Side-chain replacements in a minibinder against a Bdellovibrio YchJ-like protein

The target is the YchJ-like middle NTF2-like domain-containing protein from Bdellovibrio.

Target sequence: MKCPCGSEKTYSECCGPYHSGKALAPTAEALMRSRYSAFAKNQMEYLRDTTDPQTLDLIDEDANKEWAERAKFLKLEIVKAEEKGTKGTVEFKAFYTVDDEEYVHHEVSTFRKQAGEWFFKSGKIKSEKTK

Starting minibinder: NPLSEEEAKEKLAELMIEYLGGLAFSQNPAYVAKMLSRSEALELISLIENNKDSLSEHELAKKFVETHKRLREERRRQ

Computed backbone of the complex, before any changes:
């Protein structure tokens, strides 16, 4: 029961408390990892609840669900994570397959902290196939 | 010259990267290209090109998401 986020911890010790609402992700990186785990576990409510209201209308839950049902997650690499005040950025590469074809999702995501809680706001996508 | 399927998908990916921000995994250009026919890719290319100079990045992204959703629903009925 390792956490899908690749932290080497069990799900219950890593992202589980965030998904259940027992705890808030304490950093932008923790939030990003928890959202990755939520995709892997098809937890669309968590993705909606952790999205900044300013960009929430860009969420297509049906597309996210379809992607999550077809994808097999291989690993997550954090390239860089930074926080300054209420703003955070995380650059990451997510490796997955769809129908046995390998994909790399390379993104620099931005996050905003409001009232002690981090939210995903937007990302700049750099689309790559497998390395 | 009309774009081949591969050329259309590559152009769509370039336009998505250039003009659309803040999208989720399901909107990754390579993944989207895998899921589309040539005609669907051309429709999304046209949507971006016709609106990129008149809509904000947010409004364009919203229109893209709505159109992409419609195309997926239409494909499921075929």
């Amino acid at each position: 029961m390792k956490c899908p986020c690749g932290s080497e911890k069990t799900y219950s010790e890593c992202c589980g408390p965030y998904h259940s609402g027992k705890a808030l992700a304490p950093t932008a990186e923790a939030l990003m990892r928890s959202r990755y785990s939520a995709f892997a576990k098809n937890q669309m409510e968590y993705l909606r609840d952790t999205t900044d209201p300013q960009t929430l209308d860009l969420i297509d839950e049906d597309a996210n669900k379809e992607w999550a049902e077809r994808a097999k997650f291989l690993k997550l690499e954090i390239v860089k994570a930074e926080e300054k005040g209420t703003k955070g950025t995380v650059e990451f590469k997510a490796f997955y397959t769809v129908d046995d074809e390998e994909y790399v999702h390379h993104e620099v995501s931005t996050f905003r902290k409001q009232a002690g809680e981090w939210f995903f706001k937007s990302g700049k996508i750099k689309s790559e196939k497998t390395k | 010259n009309p774009l081949s399927e591969e050329e259309a998908k590559e152009k769509l990916a370039e336009l998505m990267i250039e003009y659309l921000g803040g999208l989720a995994f399901s909107q990754n250009p390579a993944y989207v290209a895998k899921m589309l026919s040539r005609s669907e890719a051309l429709e999304l290319i046209s949507l971006i090109e016709n609106n990129k100079d008149s809509l904000s990045e947010h409004e364009l992204a919203k229109k893209f998401v709505e159109t992409h959703k419609r195309l997926r629903e239409e494909r499921r009925r075929q």

All structures and outcomes here come from computed predictions scored at the interface, not from measurements.

The first variant is G22→M in binder helix 1, where glycine makes a backbone hydrogen bond with target G123. Predicted affinity is higher, so this variant becomes the reference, the design that replacements are made on and compared with until another surpasses it. Methionine keeps the bond and rests against target L58 and S122, while binder F25 gains contacts with target F73, Y96 and E107. The added nonpolar contact probably helps.

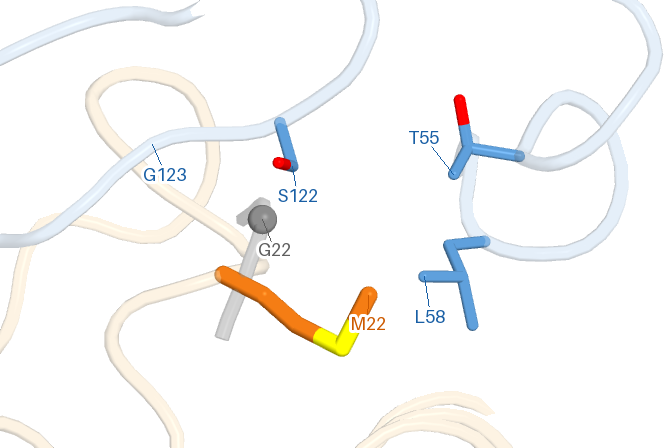
G22→M, with the old residue gray, the new one orange, and target T55, L58, S122 and G123 blue. These views use one predicted model apiece and draw its polar contacts as dashes; the description keeps to bonds found in a majority of the models.

K69→L + R76→G changes helix 4 residues that graze target D60 and D62, respectively. The pair is predicted to be damaging. Leucine stays marginal, glycine makes no lasting contact, and binder F25 loses target Y96. Removing positive charges near an acidic surface may cost something, as may putting glycine in a helix.

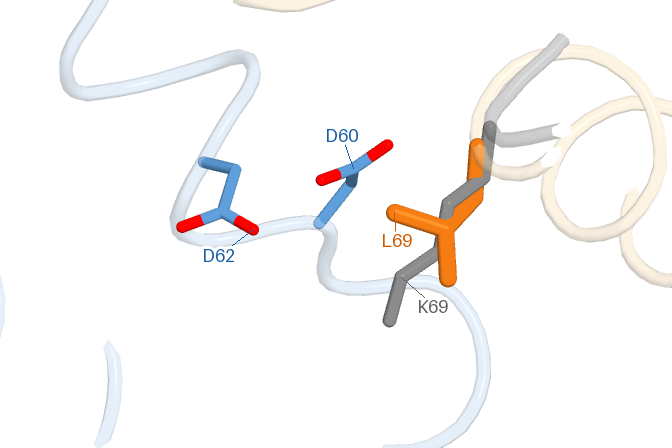
K69→L with target D60 and D62.

L42→K alters a helix 3 position with no stable target contact. Predicted affinity is about the same, and the reference stays. Lysine does not engage the target either, although the binder shifts and its M22 trades target L58 and S122 for H105, G123 and I125.

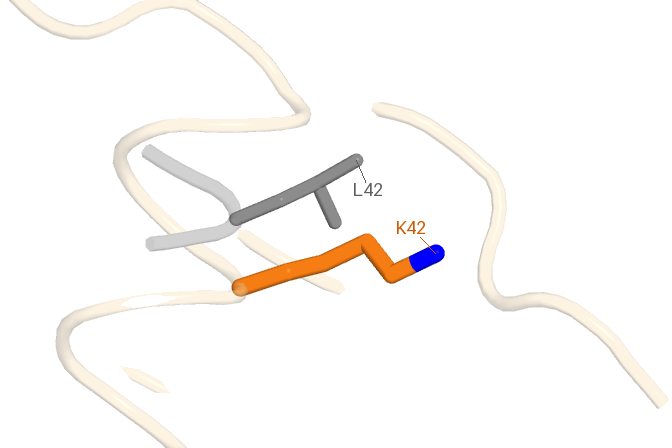
L42→K, with no target residue close enough to draw.

In helix 2, P29→Y + K34→L replaces a proline lying against target I125 and a lysine salt-bridged to target E101. This is a poorer predicted binder. Tyrosine keeps the proline's contact, while leucine meets target Y103 and gives up the salt bridge. That loss is a plausible cause, though neither replacement is tested alone.

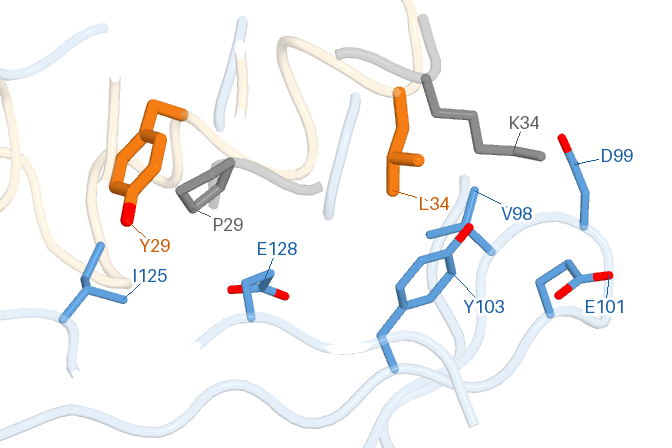
P29→Y + K34→L with target E101, Y103 and I125.

S46→E adds a charge in helix 3, where serine has no regular target partner. The score hardly moves, and the replacement is not kept. Glutamate likewise finds no partner, which probably explains the indifference.

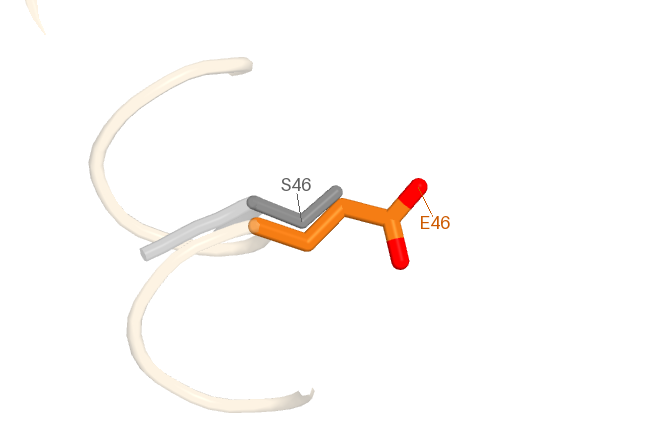
S46→E, with no target residue within drawing range.

A13→K + A24→G changes a helix 1 alanine without lasting target contact and a loop alanine touching target F120. The variant is superior by the score and becomes the reference. Lysine only brushes target E128, and glycine lightly touches target H105, E107 and I125. These contacts do not explain the gain, though glycine may let the loop bend more comfortably.

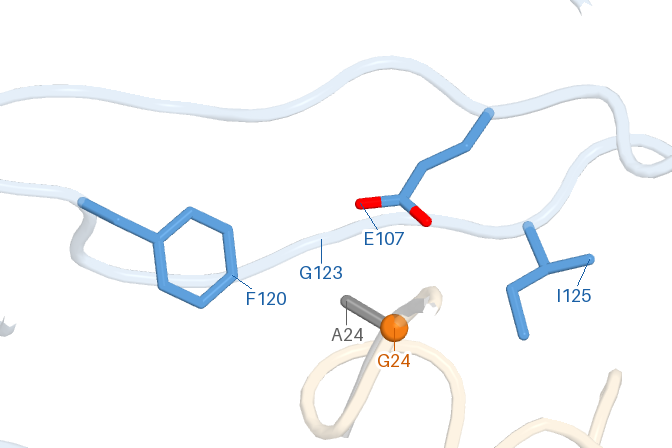
A24→G with target E107, F120, G123 and I125.

G24→Q replaces that lightly touching glycine. Predicted affinity is much lower. Glutamine hydrogen-bonds to target N64 and reaches F120, but its neighbours rearrange: binder L23 leaves target L58 for G123 and I125, and binder F25 loses target F73 and its backbone bond to W67. The new contacts apparently cannot repay the disturbance to the loop.

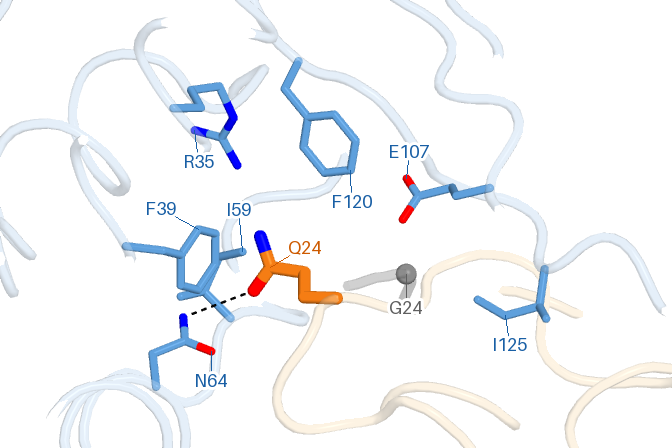
G24→Q with target N64, E107, F120 and I125.

H58→N replaces a helix 4 histidine that nestles against target T55, D57 and L58 and hydrogen-bonds to D57. The result is inferior by the score. Asparagine merely skims target L58, and binder M22 loses target L58 and S122. The smaller amide seems unable to fill the ring's place.

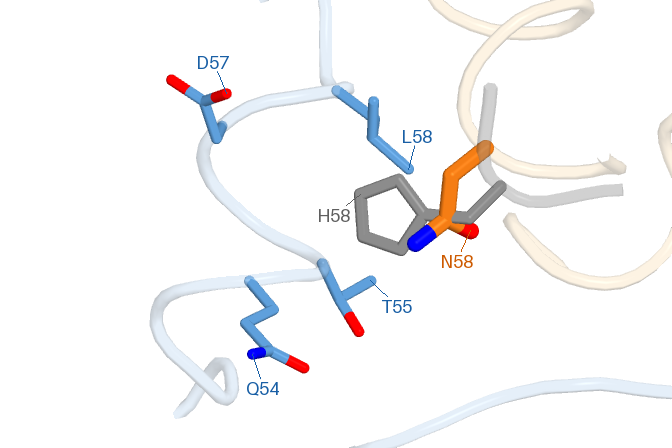
H58→N with target Q54, T55, D57 and L58.

G24→S + V65→D changes the loop glycine and a helix 4 valine that grazes target L58 and D60. This is a far poorer predicted binder. Serine bonds to target E107 and touches F120, but binder F25 and S26 lose target Y36 and F39, respectively. The aspartate sits near target D60, so both charge repulsion and loop distortion may contribute.

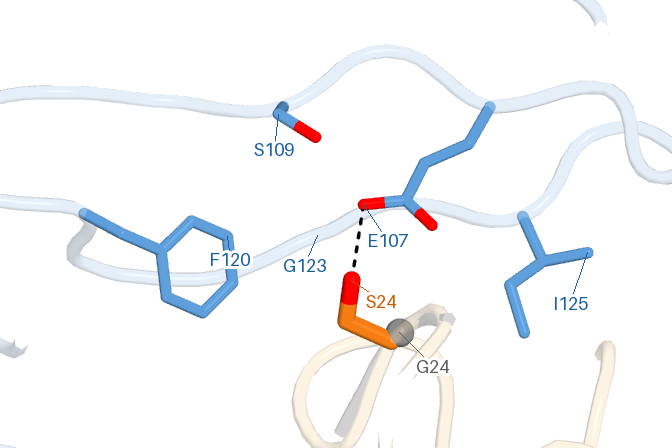
G24→S with target E107, S109 and F120.

Q27→R + N28→P lies further along the loop. Glutamine skims target D60, A63 and N64, while asparagine contacts target W67 and hydrogen-bonds to Y96, H105 and E128. The pair is predicted to be advantageous and joins the reference. Arginine stays peripheral, and proline keeps the tryptophan contact without the hydrogen bonds. Binder A30 gains a backbone bond to target E128, and binder R72 a salt bridge to target E66. Proline may stiffen the loop and arginine may suit the acidic surroundings, but their effects cannot be separated.

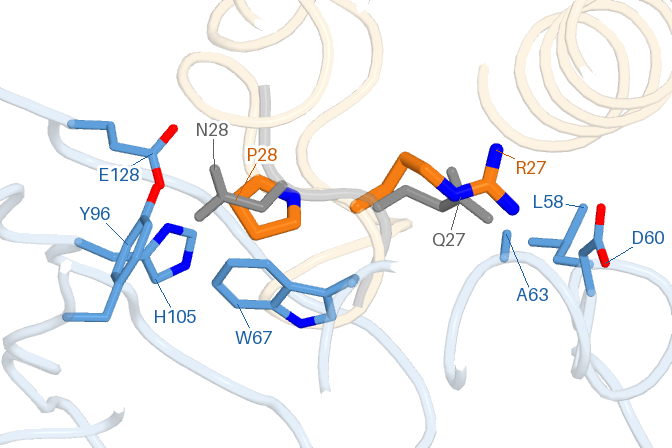
Q27→R + N28→P with target D60, A63, W67, Y96, H105 and E128.

K69→L + R72→V removes a lysine at the edge of target D60 and D62, and an arginine that salt-bridges target D60 and E66 and touches A63. Predicted affinity is lower. Both new residues make only glancing contact, and the lost salt bridges are the likeliest cost.

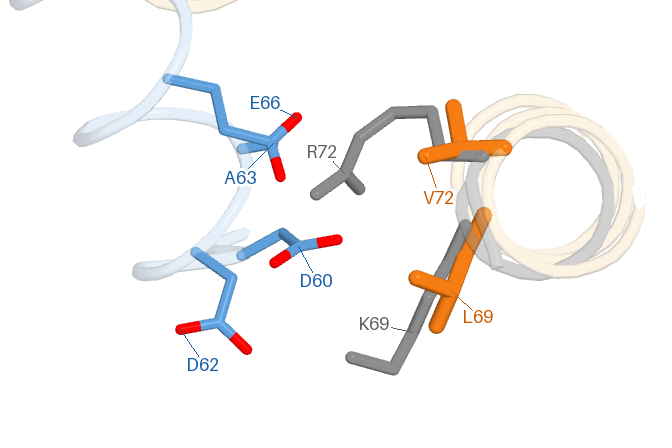
K69→L + R72→V with target D60, D62, A63 and E66.

Y31→H changes a helix 2 ring resting on target W67, R70 and V98. It is predicted to be tolerated, leaving the reference unchanged. Histidine keeps target W67 and R70, suggesting that a smaller ring does most of the job.

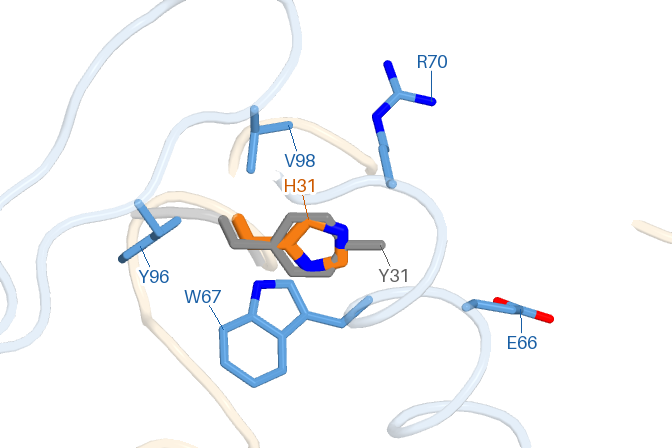
Y31→H with target W67, R70 and V98.

A30→Y + K69→H replaces an alanine against target Y103 and E128, and the lysine near target D60 and D62. The variant scores about level and is not adopted. Tyrosine adds target T130 and histidine bonds to target D60, while binder S26 loses target F39 and binder E73 nears the like-charged target D62. Gains and losses may cancel.

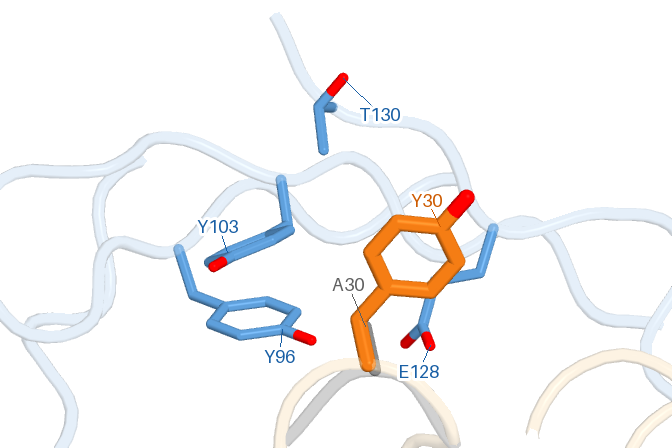
A30→Y with target Y96, Y103, E128 and T130.

In F25→V + M35→Q, the loop phenylalanine sits among target Y36, F39, W67, F73, A94, Y96 and H105, and the helix 2 methionine lies against target R70. The variant is a poorer predicted binder. Of that pocket, valine reaches only F39, W67 and H105, while glutamine hydrogen-bonds to target R70. An underfilled aromatic pocket is the probable cause, though glutamine could contribute.

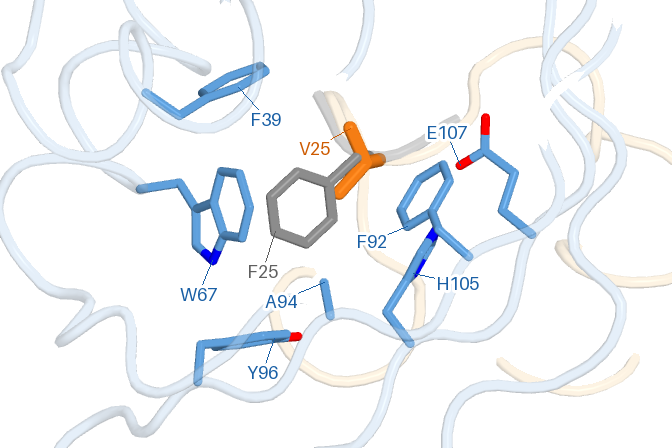
F25→V with target F39, W67, A94, Y96 and H105.

G21→S + P28→I changes a helix 1 glycine brushing target G123, K124 and I125, and the proline on target W67. It is inferior by the score. Serine bonds to the backbone of target I125 and isoleucine adds target H105, while binder F25 trades target Y96 for F92. The added contacts do not explain the decline; glycine and proline may support a backbone shape that their replacements do not.

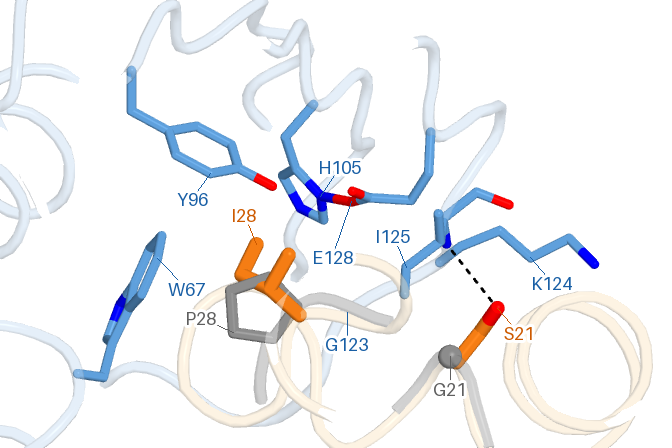
G21→S + P28→I with target W67, H105, K124 and I125.

L23→D replaces a helix 1 leucine that leans on target L58. It is predicted to be damaging. Aspartate bonds to target H105 and touches I125, but also approaches E107. Exchanging a hydrophobic contact for a pair of like charges probably outweighs the new bond.

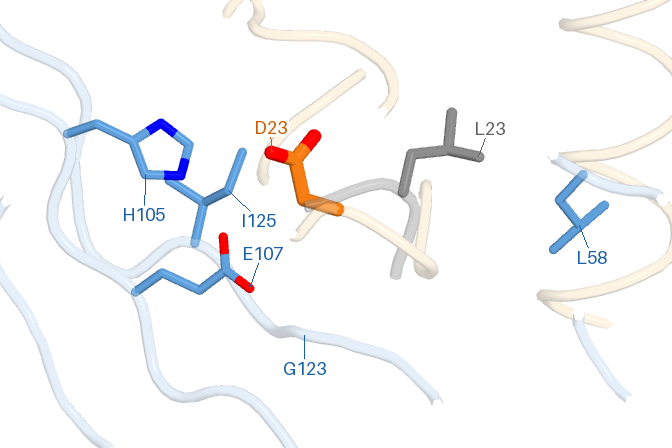
L23→D with target L58, H105, E107 and I125.

F25→P + K34→L changes the pocket phenylalanine and the lysine that contacts target V98 and D99 and pairs with E101. Predicted affinity is lower. Proline touches target F92, E107 and F120 instead of the phenylalanine's pocket, and leucine retains only target V98. Both the vacated pocket and the missing salt bridge could matter.

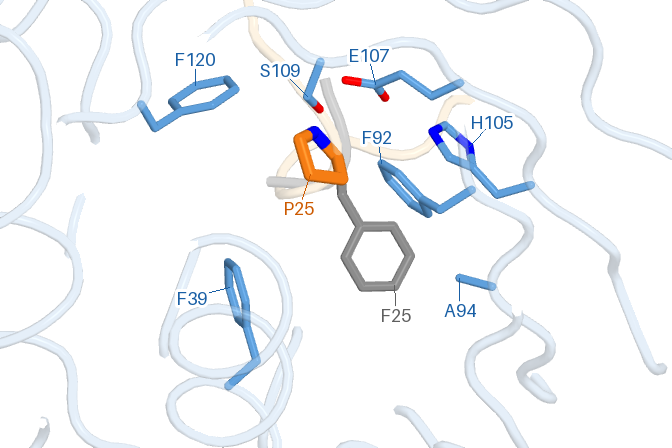
F25→P with target F39, F92, H105, E107 and F120.

G21→Q + V65→F replaces the glycine beside target G123, K124 and I125 and the valine bordering target L58 and D60. The result is a poorer predicted binder. Glutamine takes over the backbone bond to target G123 from binder M22, and phenylalanine finds no stable contact. The altered backbone pairing may be less favorable.

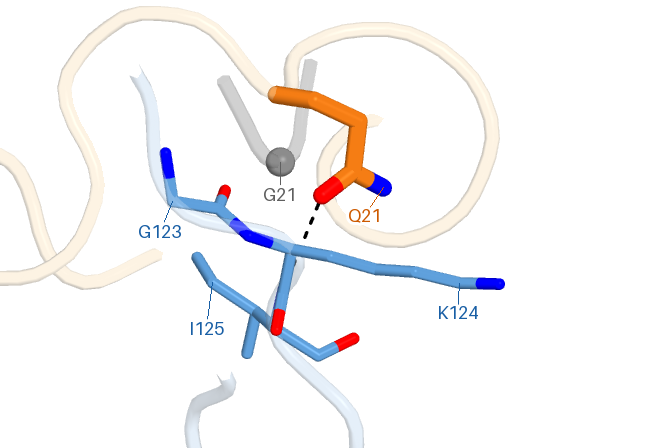
G21→Q with target G123, K124 and I125.

G24→W + H58→R changes the glycine near target H105, E107 and I125 and the histidine on target T55, D57 and L58. It is far inferior by the score. Tryptophan contacts target T55, L58, I59 and F120, and arginine salt-bridges target D57. However, binder M22 loses its bond to target G123, and binder I17 and L23 lose target I125 and L58, respectively. The added bulk probably displaces helix 1.

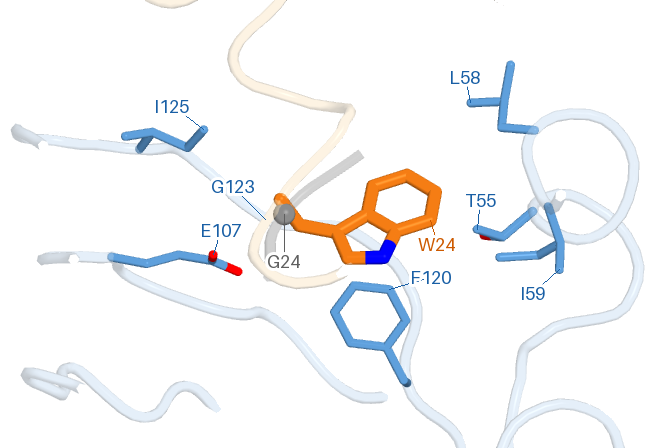
G24→W with target T55, L58, I59 and F120.

The best design overall carries A13→K + G22→M + A24→G + Q27→R + N28→P. It is a far better predicted binder than the start, and its interface is modelled with confidence.

Final sequence: NPLSEEEAKEKLKELMIEYLGMLGFSRPPAYVAKMLSRSEALELISLIENNKDSLSEHELAKKFVETHKRLREERRRQ

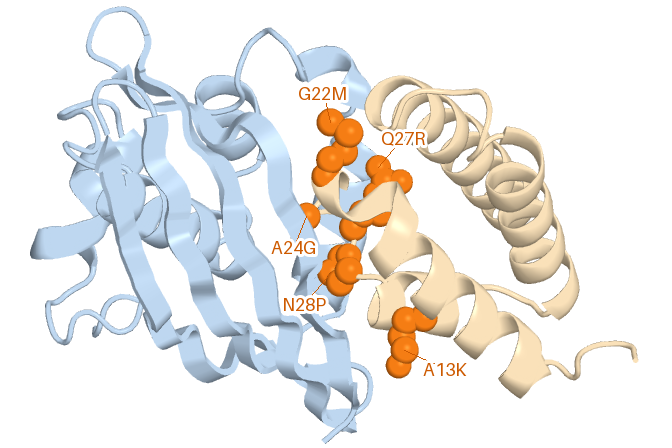
The final complex, with the target pale blue, the binder pale orange, and side chains that differ from the start as orange spheres.

The predictions favor a binder that seats F25 in the target's aromatic pocket around Y36, F39, W67 and Y96. Leading into it, they favor hydrophobic binder M22 and L23 against target L58, a backbone bond from binder M22 to target G123, and glycine at binder position 24 and probably 21. Binder R27 and P28 are favored as a pair, while K13 is never tested apart from G24.

Around this core, the models favor binder H58 against target T55, D57 and L58, and appear to prefer positive side chains at binder 34 and 72, facing target E101 and the D60 and E66 patch, respectively. Binder position 31 accepts tyrosine or histidine, and positions 42 and 46 tolerate the charges tried. The predictions argue against shrinking binder F25 or H58, placing acidic side chains beside target E107 or D60, and enlarging binder G24, even when the replacement makes new contacts of its own.